# Designing a minibinder against BrxF

The target is BREX-3 system P-loop-containing protein BrxF from Candidatus Chloroploca.

Target sequence: MAVRREGTLVQHSHLLFSLERFLAVQPYYPCCILAHPDLRQLHEAAAIIRAHYDWPVLSLGAVLSEALRDVVPHQRAQTTHAVLCAALSPVAPGPLLCGEIDLLFEPSLQLDPLRLLREVSRSATIIVLWPGTILAGTLAYAVPAHHHYRTWRSTDLMAECVVSL

Starting binder: QRRRSNPINVDDYSKEEIAEILKKLASNEEEKKAAKEIIKEIKKIDDDDYNIELLLLLQKYPPIYNSITYYISEQ

Modelled complex:
């Protein structure tokens, strides 16, 4: 039984159905955003996905922490794309889960995290655990009180590539 | 209202506060070793880039980073 009786806020059948739709569409940028503002719910979703698909998990935080700590600060932004592509290469063509994306939102890196994730998804299909919301056509990272809160228009993405958990 | 486990606002926590949380949360020998290394590295962080340097360091250990976010959400 894949669904817990109580305390589960992630709907197993909704999640798996949404992922099957995403995989079937085969978009040019195979990057699926799984959004929920609560990290516990994102981790629950990851556990469900791993149990069903057995896809590998990549921590973008761990990858970037390892690669950027010795890079001079003003060169970190231009290094990030190559670092992520190199990290995806061993598991191409995917799919894989990508979590711990918070570093991409650091203002000093001057990145567009959504654009970056979509660009690197050309190397491998990624399912992104996104700590934020999809509401009224807006995709948000974090919550308004967060110092790195940021928004995009979710309607610029294919419907199958954006899942509100 | 239950507090959500949001991404950490690292600006809201001093080096000492993060170190104390790390000590409280390390529950096995591997986590204790990681916590000790993180605390050692926290002391080296330059104040000028505290925000990104702390986040870089914490993200090196995703299970510990996640535990910190849960702990904070429950306070």
């Amino acid at each position: 039984m894949a669904v817990r009786r109580e305390g589960t806020l992630v709907q197993h059948s909704h999640l798996l159905f949404s992922l099957e739709r995403f995989l079937a569409v085969q978009p040019y940028y195979p990057c699926c955003i799984l959004a929920h503002p609560d990290l516990r719910q994102l981790h629950e979703a990851a556990a469900i996905i791993r149990a069903h698909y057995d896809w590998p998990v990549l921590s973008l935080g761990a990858v970037l922490s390892e690669a950027l700590r010795d890079v001079v600060p003003h060169q970190r932004a231009q290094t990030t794309h190559a670092v992520l592509c190199a990290a995806l290469s061993p598991v191409a063509p995917g799919p894989l889960l990508c979590g711990e994306i918070d570093l991409l939102f650091e203002p000093s890196l001057q990145l567009d995290p959504l654009r970056l994730l979509r660009e690197v998804s050309r190397s491998a299909t990624i399912i992104v655990l996104w700590p934020g919301t999809i509401l009224a056509g807006t995709l948000a990272y974090a919550v308004p009180a967060h110092h790195h809160y940021r928004t995009w228009r979710s309607t610029d993405l294919m419907a199958e590539c954006v899942v509100s958990l | 209202q239950r507090r959500r486990s949001n991404p950490i606002n690292v600006d809201d926590y001093s080096k000492e506060e993060i170190a104390e949380i790390l000590k409280k949360l390390a529950s096995n020998e591997e986590e204790k070793k990681a916590a000790k290394e993180i605390i050692k590295e926290i002391k080296k962080i330059d104040d000028d880039d505290y925000n990104i340097e702390l986040l870089l360091l914490l993200q090196k250990y995703p299970p510990i980073y996640n535990s910190i976010t849960y702990y904070i959400s429950e306070q």

All structures and binding effects here are predictions, not measurements.

## Helix 3

Problem: Binder Q59 lies against target G61 and L103 and hydrogen-bonds to A62 and D102. What does the swap Q59R do?

Solution: The design is predicted to bind worse than its parent, the best design so far. Arginine forms salt bridges with target E100 and D102, but the backbone bond to A62 disappears, as do bonds from the binder's N-terminal loop. These losses may outweigh the charge pairing.

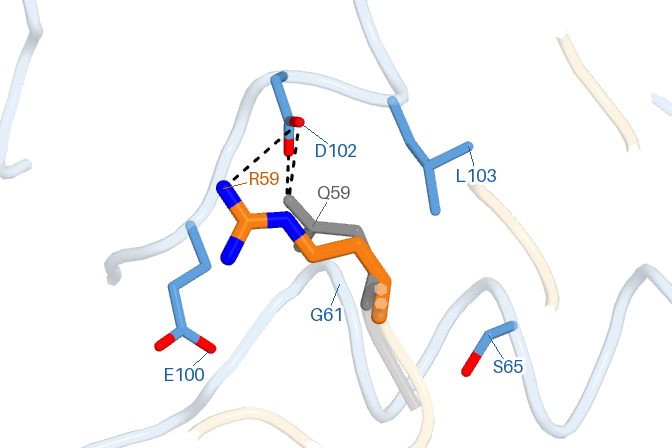
Q59R near target G61, E100, D102 and L103, with the old side chain gray, the new one orange and target residues blue. Dashes in these pictures mark polar contacts in a single prediction; only those that persist from model to model count as bonds in the text.

Problem: Binder L56 touches target L103 and bonds through its backbone to S65. How does L56M fare?

Solution: It is a better predicted binder and becomes the parent. Methionine keeps those contacts and also nestles against target S65, L68 and R76. Its longer, flexible side chain probably fills this patch more fully.

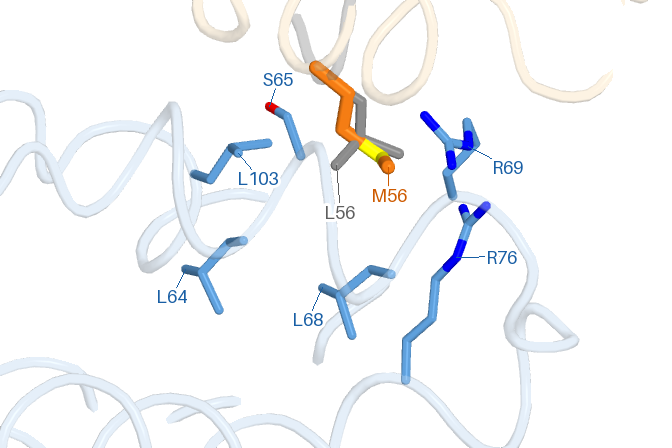
L56M among target S65, L68, R76 and L103.

## The N-terminal loop and helix 4

Problem: Binder N9 hydrogen-bonds to target H146 and the H147 backbone, while binder S73 grazes target R40. What follows from N9D with S73A?

Solution: The pair is predicted to improve binding, and both swaps are kept. D9 trades the H146 bond for another to H147, while A73 remains peripheral. A carboxylate may suit the histidines, though this design cannot separate the swaps.

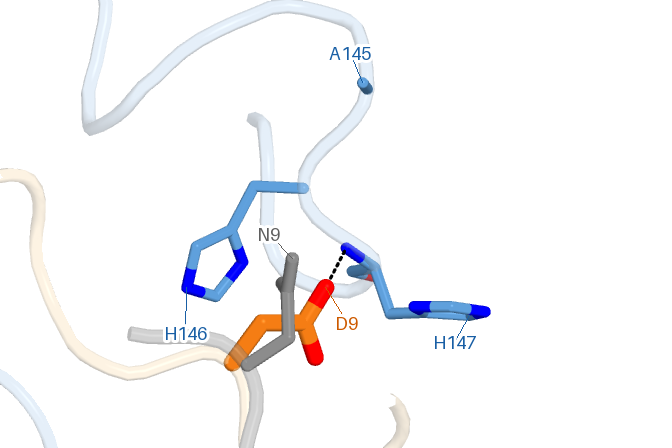
N9D beside target H146 and H147.

Problem: Binder R4 rests on target P37. What happens with R4I?

Solution: Predicted binding is about the same, so the parent stays. Isoleucine touches target P37 and D38, suggesting that a positive charge is unnecessary here.

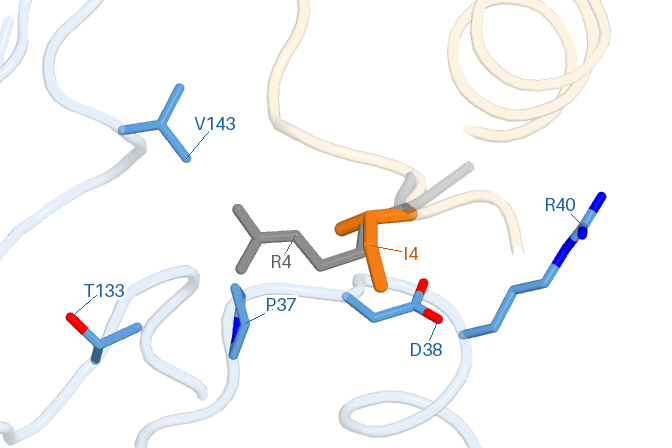
R4I near target P37 and D38.

Problem: Binder P7 sits against target P131, Y141 and A142, with a backbone bond to H146. What is the effect of P7Q?

Solution: It underperforms in silico and is dropped. Glutamine retains only the P131 contact. Proline's compact ring probably fits this largely nonpolar patch while stiffening the loop.

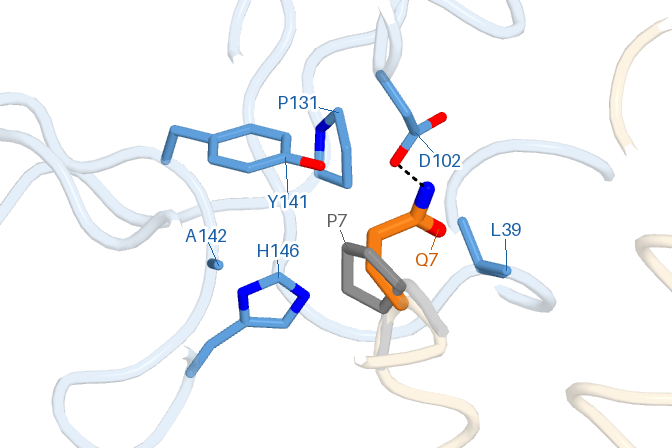
P7Q near target P131, Y141, A142 and H146.

## Helix 3 and its flanking contacts

Problem: Binder N51, in helix 3, only brushes target E106. What does N51S do?

Solution: This design is predicted to bind better and becomes the parent. Serine hydrogen-bonds to target E106, as does the backbone of binder I52, and binder L55 regains contact with target D102 and E106. The small hydroxyl side chain seems to let the helix settle against the carboxylate.

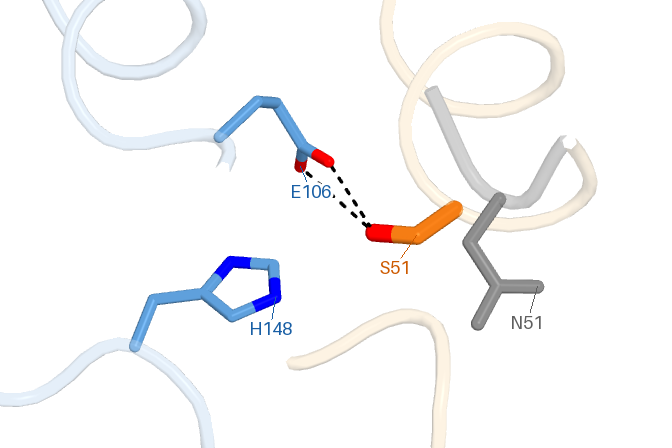
N51S near target E106 and H148.

Problem: Binder N6 skims target P37, L39 and V143. Binder Y70 leans on target R40 and hydrogen-bonds to H43. How do N6G and Y70D fare together?

Solution: Predicted binding hardly changes, and neither is kept. G6 makes a backbone bond to target P37 and D70 a salt bridge with R40, but the H43 bond and some neighboring loop contacts vanish. Gains and losses may cancel.

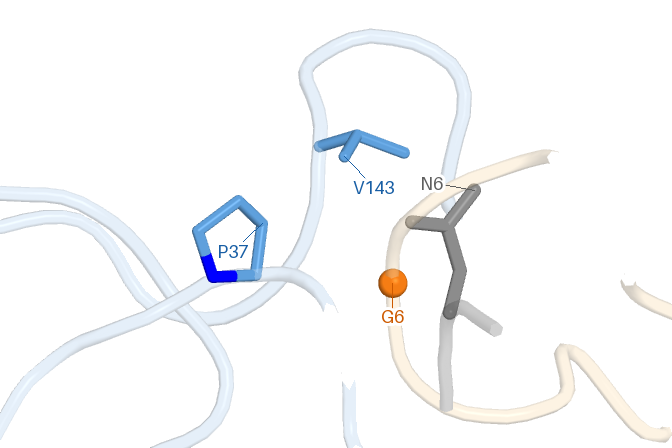
N6G near target P37 and V143.

Problem: In the parent, binder Q59 touches target G61 and hydrogen-bonds to D102. What follows from Q59G?

Solution: The result is a poorer predicted binder, and Q59 stays. Glycine makes a backbone bond to target A62 but cannot reach D102, and binder L55 loses target D102 and L103. Removing the side chain probably loosens the local packing, and glycine also tends to weaken helices.

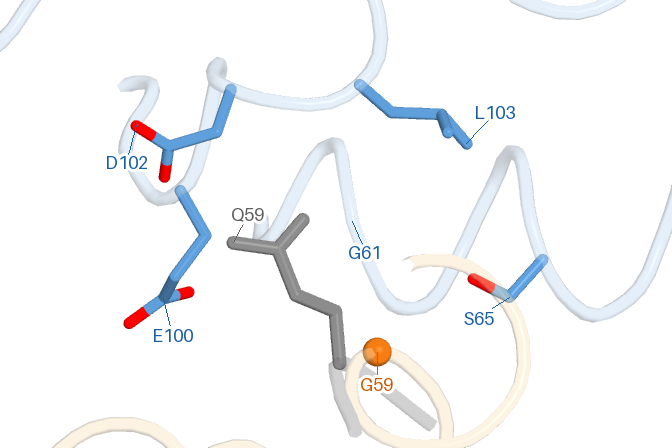
Q59G near target G61, D102 and L103.

Problem: Binder S51 hydrogen-bonds to target E106. What happens with S51P?

Solution: The swap is predicted to impair binding and is discarded. Proline makes no lasting target contact, and binder I52's backbone bond to E106 goes too. Lacking both a hydroxyl and a backbone NH, proline probably cannot support this arrangement.

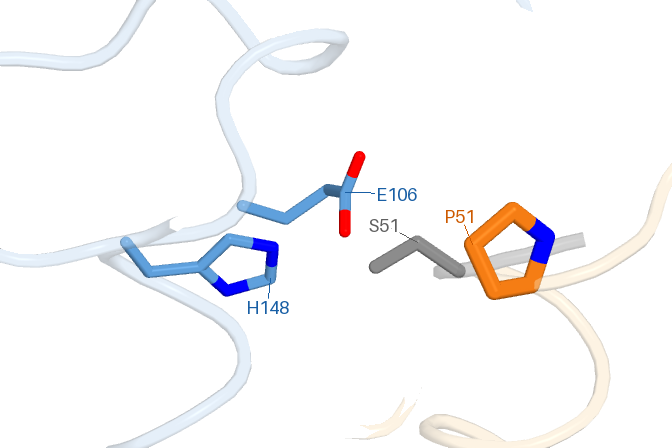
S51P near target E106 and H148.

Problem: Binder M56 contacts target S65, L68, R69, R76 and L103, while binder K60 sits near the similarly charged target R69. What do M56Y and K60F do together?

Solution: The design is predicted to bind far worse, so the parent stays. Y56 touches the same residues as methionine, and F60 lies against target S65 and E66. These contacts do not explain the drop. The rigid rings may fit badly, but neither can be blamed alone.

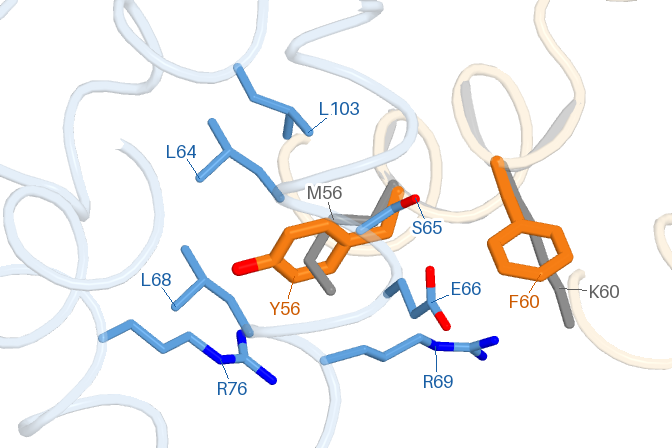
M56Y and K60F near target S65, E66, L68, R69, R76 and L103.

## The loop and the helical face

Problem: Binder R4 now lies against target P37 and D38. How does R4K fare?

Solution: It performs much like the parent in silico and is not kept. Lysine touches only target D38. Like isoleucine, it suggests a tolerant position.

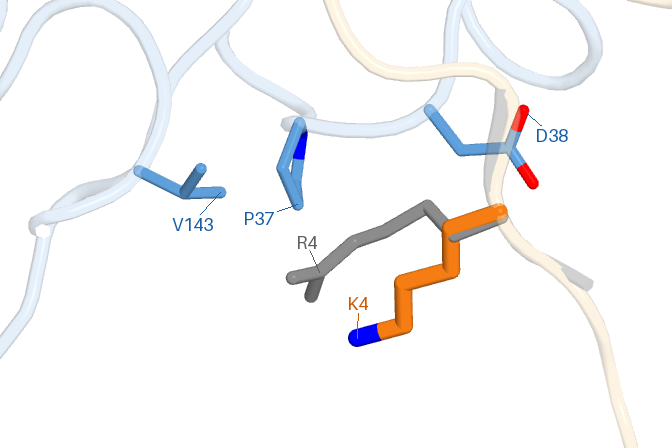
R4K near target P37 and D38.

Problem: Binder E53 forms a salt bridge with target R76, and binder M56 spans target S65, L68, R69, R76 and L103. What is the effect of E53D with M56L?

Solution: The pair underperforms in silico and is dropped. D53 preserves the salt bridge, but L56 reaches neither target arginine. This fits methionine's earlier advantage, although the shorter acid may also contribute.

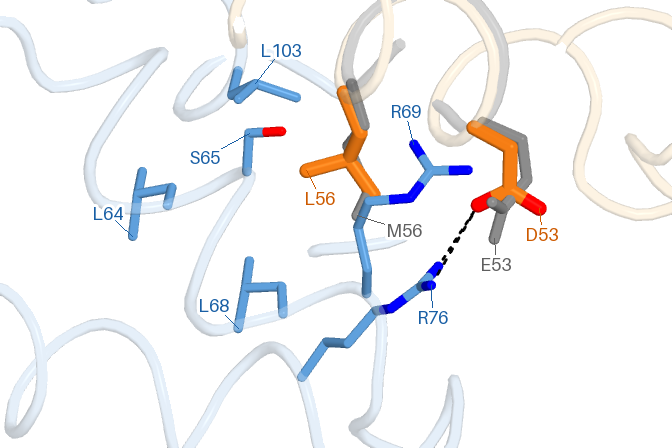
M56L and E53D near target S65, L68, R69, R76 and L103.

Problem: Binder N6 has only glancing contact with target P37, L39 and V143. What does N6R do?

Solution: Predicted binding stays about level, and N6 remains. Arginine rests on target V143 while binder P7 loses target A142, apparently an even exchange.

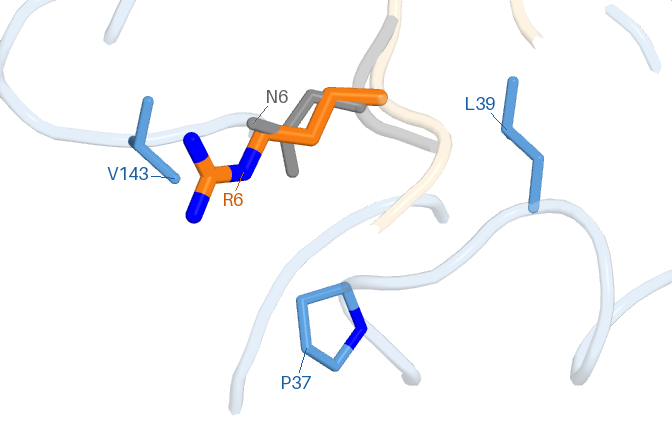
N6R near target P37, L39 and V143.

Problem: Binder D11 touches target H147, and binder N66 touches target H43. What follows from D11S with N66R?

Solution: The design is a comparable predicted binder and is not adopted. Each new residue touches the same histidine as before, so these contacts may depend little on side-chain chemistry.

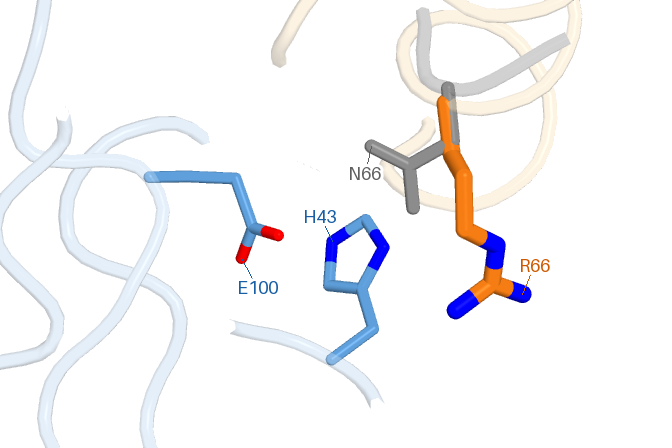
N66R near target H43 and E100.

Problem: Binder Q59 meets target G61 and hydrogen-bonds to D102. What happens with Q59H?

Solution: It is predicted to bind about as well as the parent, which stays. Histidine preserves the D102 bond and touches target G61, E100 and L103. A medium-sized hydrogen-bond donor seems to suit this site better than long, charged arginine or glycine.

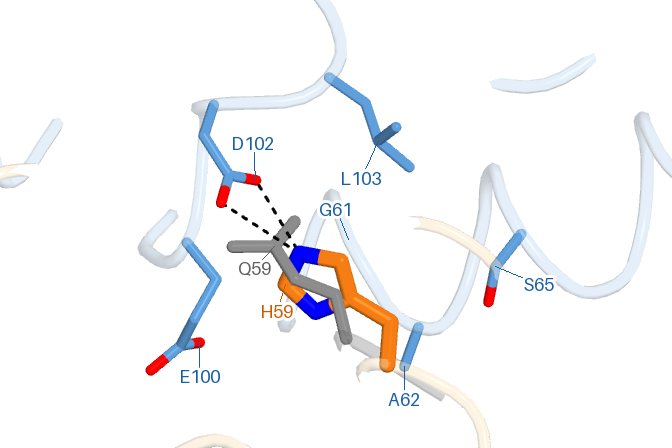
Q59H near target G61, E100, D102 and L103.

Problem: Binder K43, in helix 2, has no persistent target contact, while binder Q59 bonds to target D102. How does K43E with Q59G fare?

Solution: Together they are predicted to impair binding, and both are dropped. E43 also stays clear of the target. G59 again loses the D102 bond and disturbs binder L55, making it the likely cause, as Q59G alone did the same.

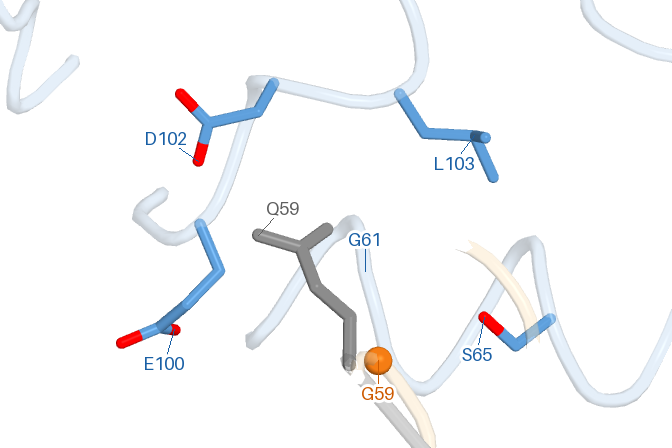
Q59G near target G61, E100, D102 and L103.

Problem: Binder D9 touches target H146 and bonds to H147, and binder S51 bonds to target E106. What do D9E and S51Y do together?

Solution: This is a far poorer predicted binder, and the parent stays. E9 bonds to both histidines. Y51 bonds to target H148 instead of E106, and binder I52's backbone bond to E106 disappears. That loss echoes S51P and may explain the drop, though D9E could share responsibility.

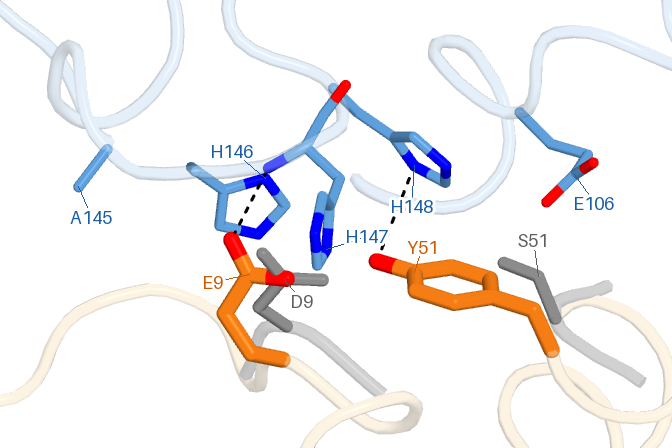
D9E and S51Y near target E106, H146, H147 and H148.

Problem: Binder A73 only grazes target R40. What is the effect of A73S?

Solution: Predicted binding is essentially unchanged, and A73 stays. Serine is equally peripheral. This reversal suggests that N9D supplied the earlier gain when paired with S73A.

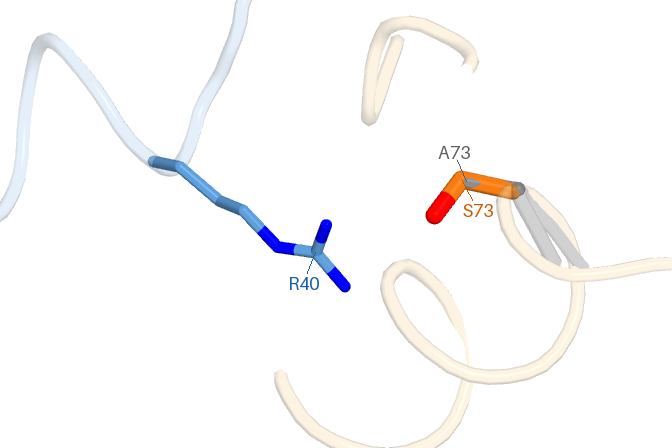
A73S beside target R40.

## The whole interface

The best design carries N9D, N51S, L56M and S73A, and is predicted to bind far better than the starting binder.

Final binder: QRRRSNPIDVDDYSKEEIAEILKKLASNEEEKKAAKEIIKEIKKIDDDDYSIELLMLLQKYPPIYNSITYYIAEQ

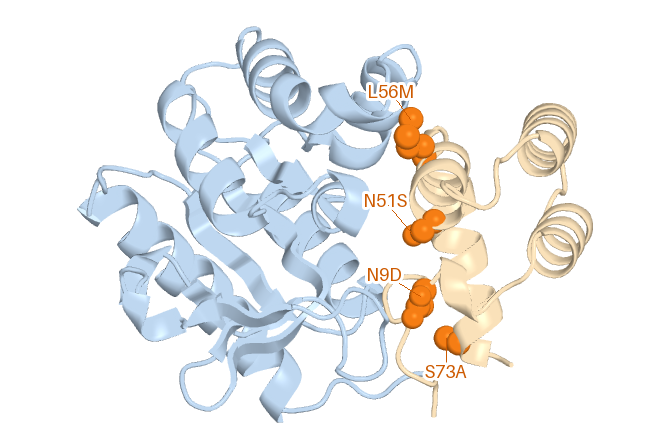
The final complex, with the target pale blue, the binder pale orange and changed side chains as orange spheres.

On binder helix 3, the predictions favor a small hydroxyl at 51 for target E106, flexible methionine at 56 for the patch around target L68 and L103, and glutamine or histidine at 59 for target D102. In the binder's loop, they favor proline at 7 against target P131, Y141 and A142, and probably aspartate at 9 beside target H147. Binder E53 and E74 form modelled salt bridges with target R76 and R40, though their importance was not isolated.

Binder positions 4, 6 and 73 appear tolerant. The predictions argue against glutamine at 7, proline at 51, and glycine or arginine at 59. Aromatic rings at 51, 56 and 60 also deserve caution, although each was tried only alongside another swap.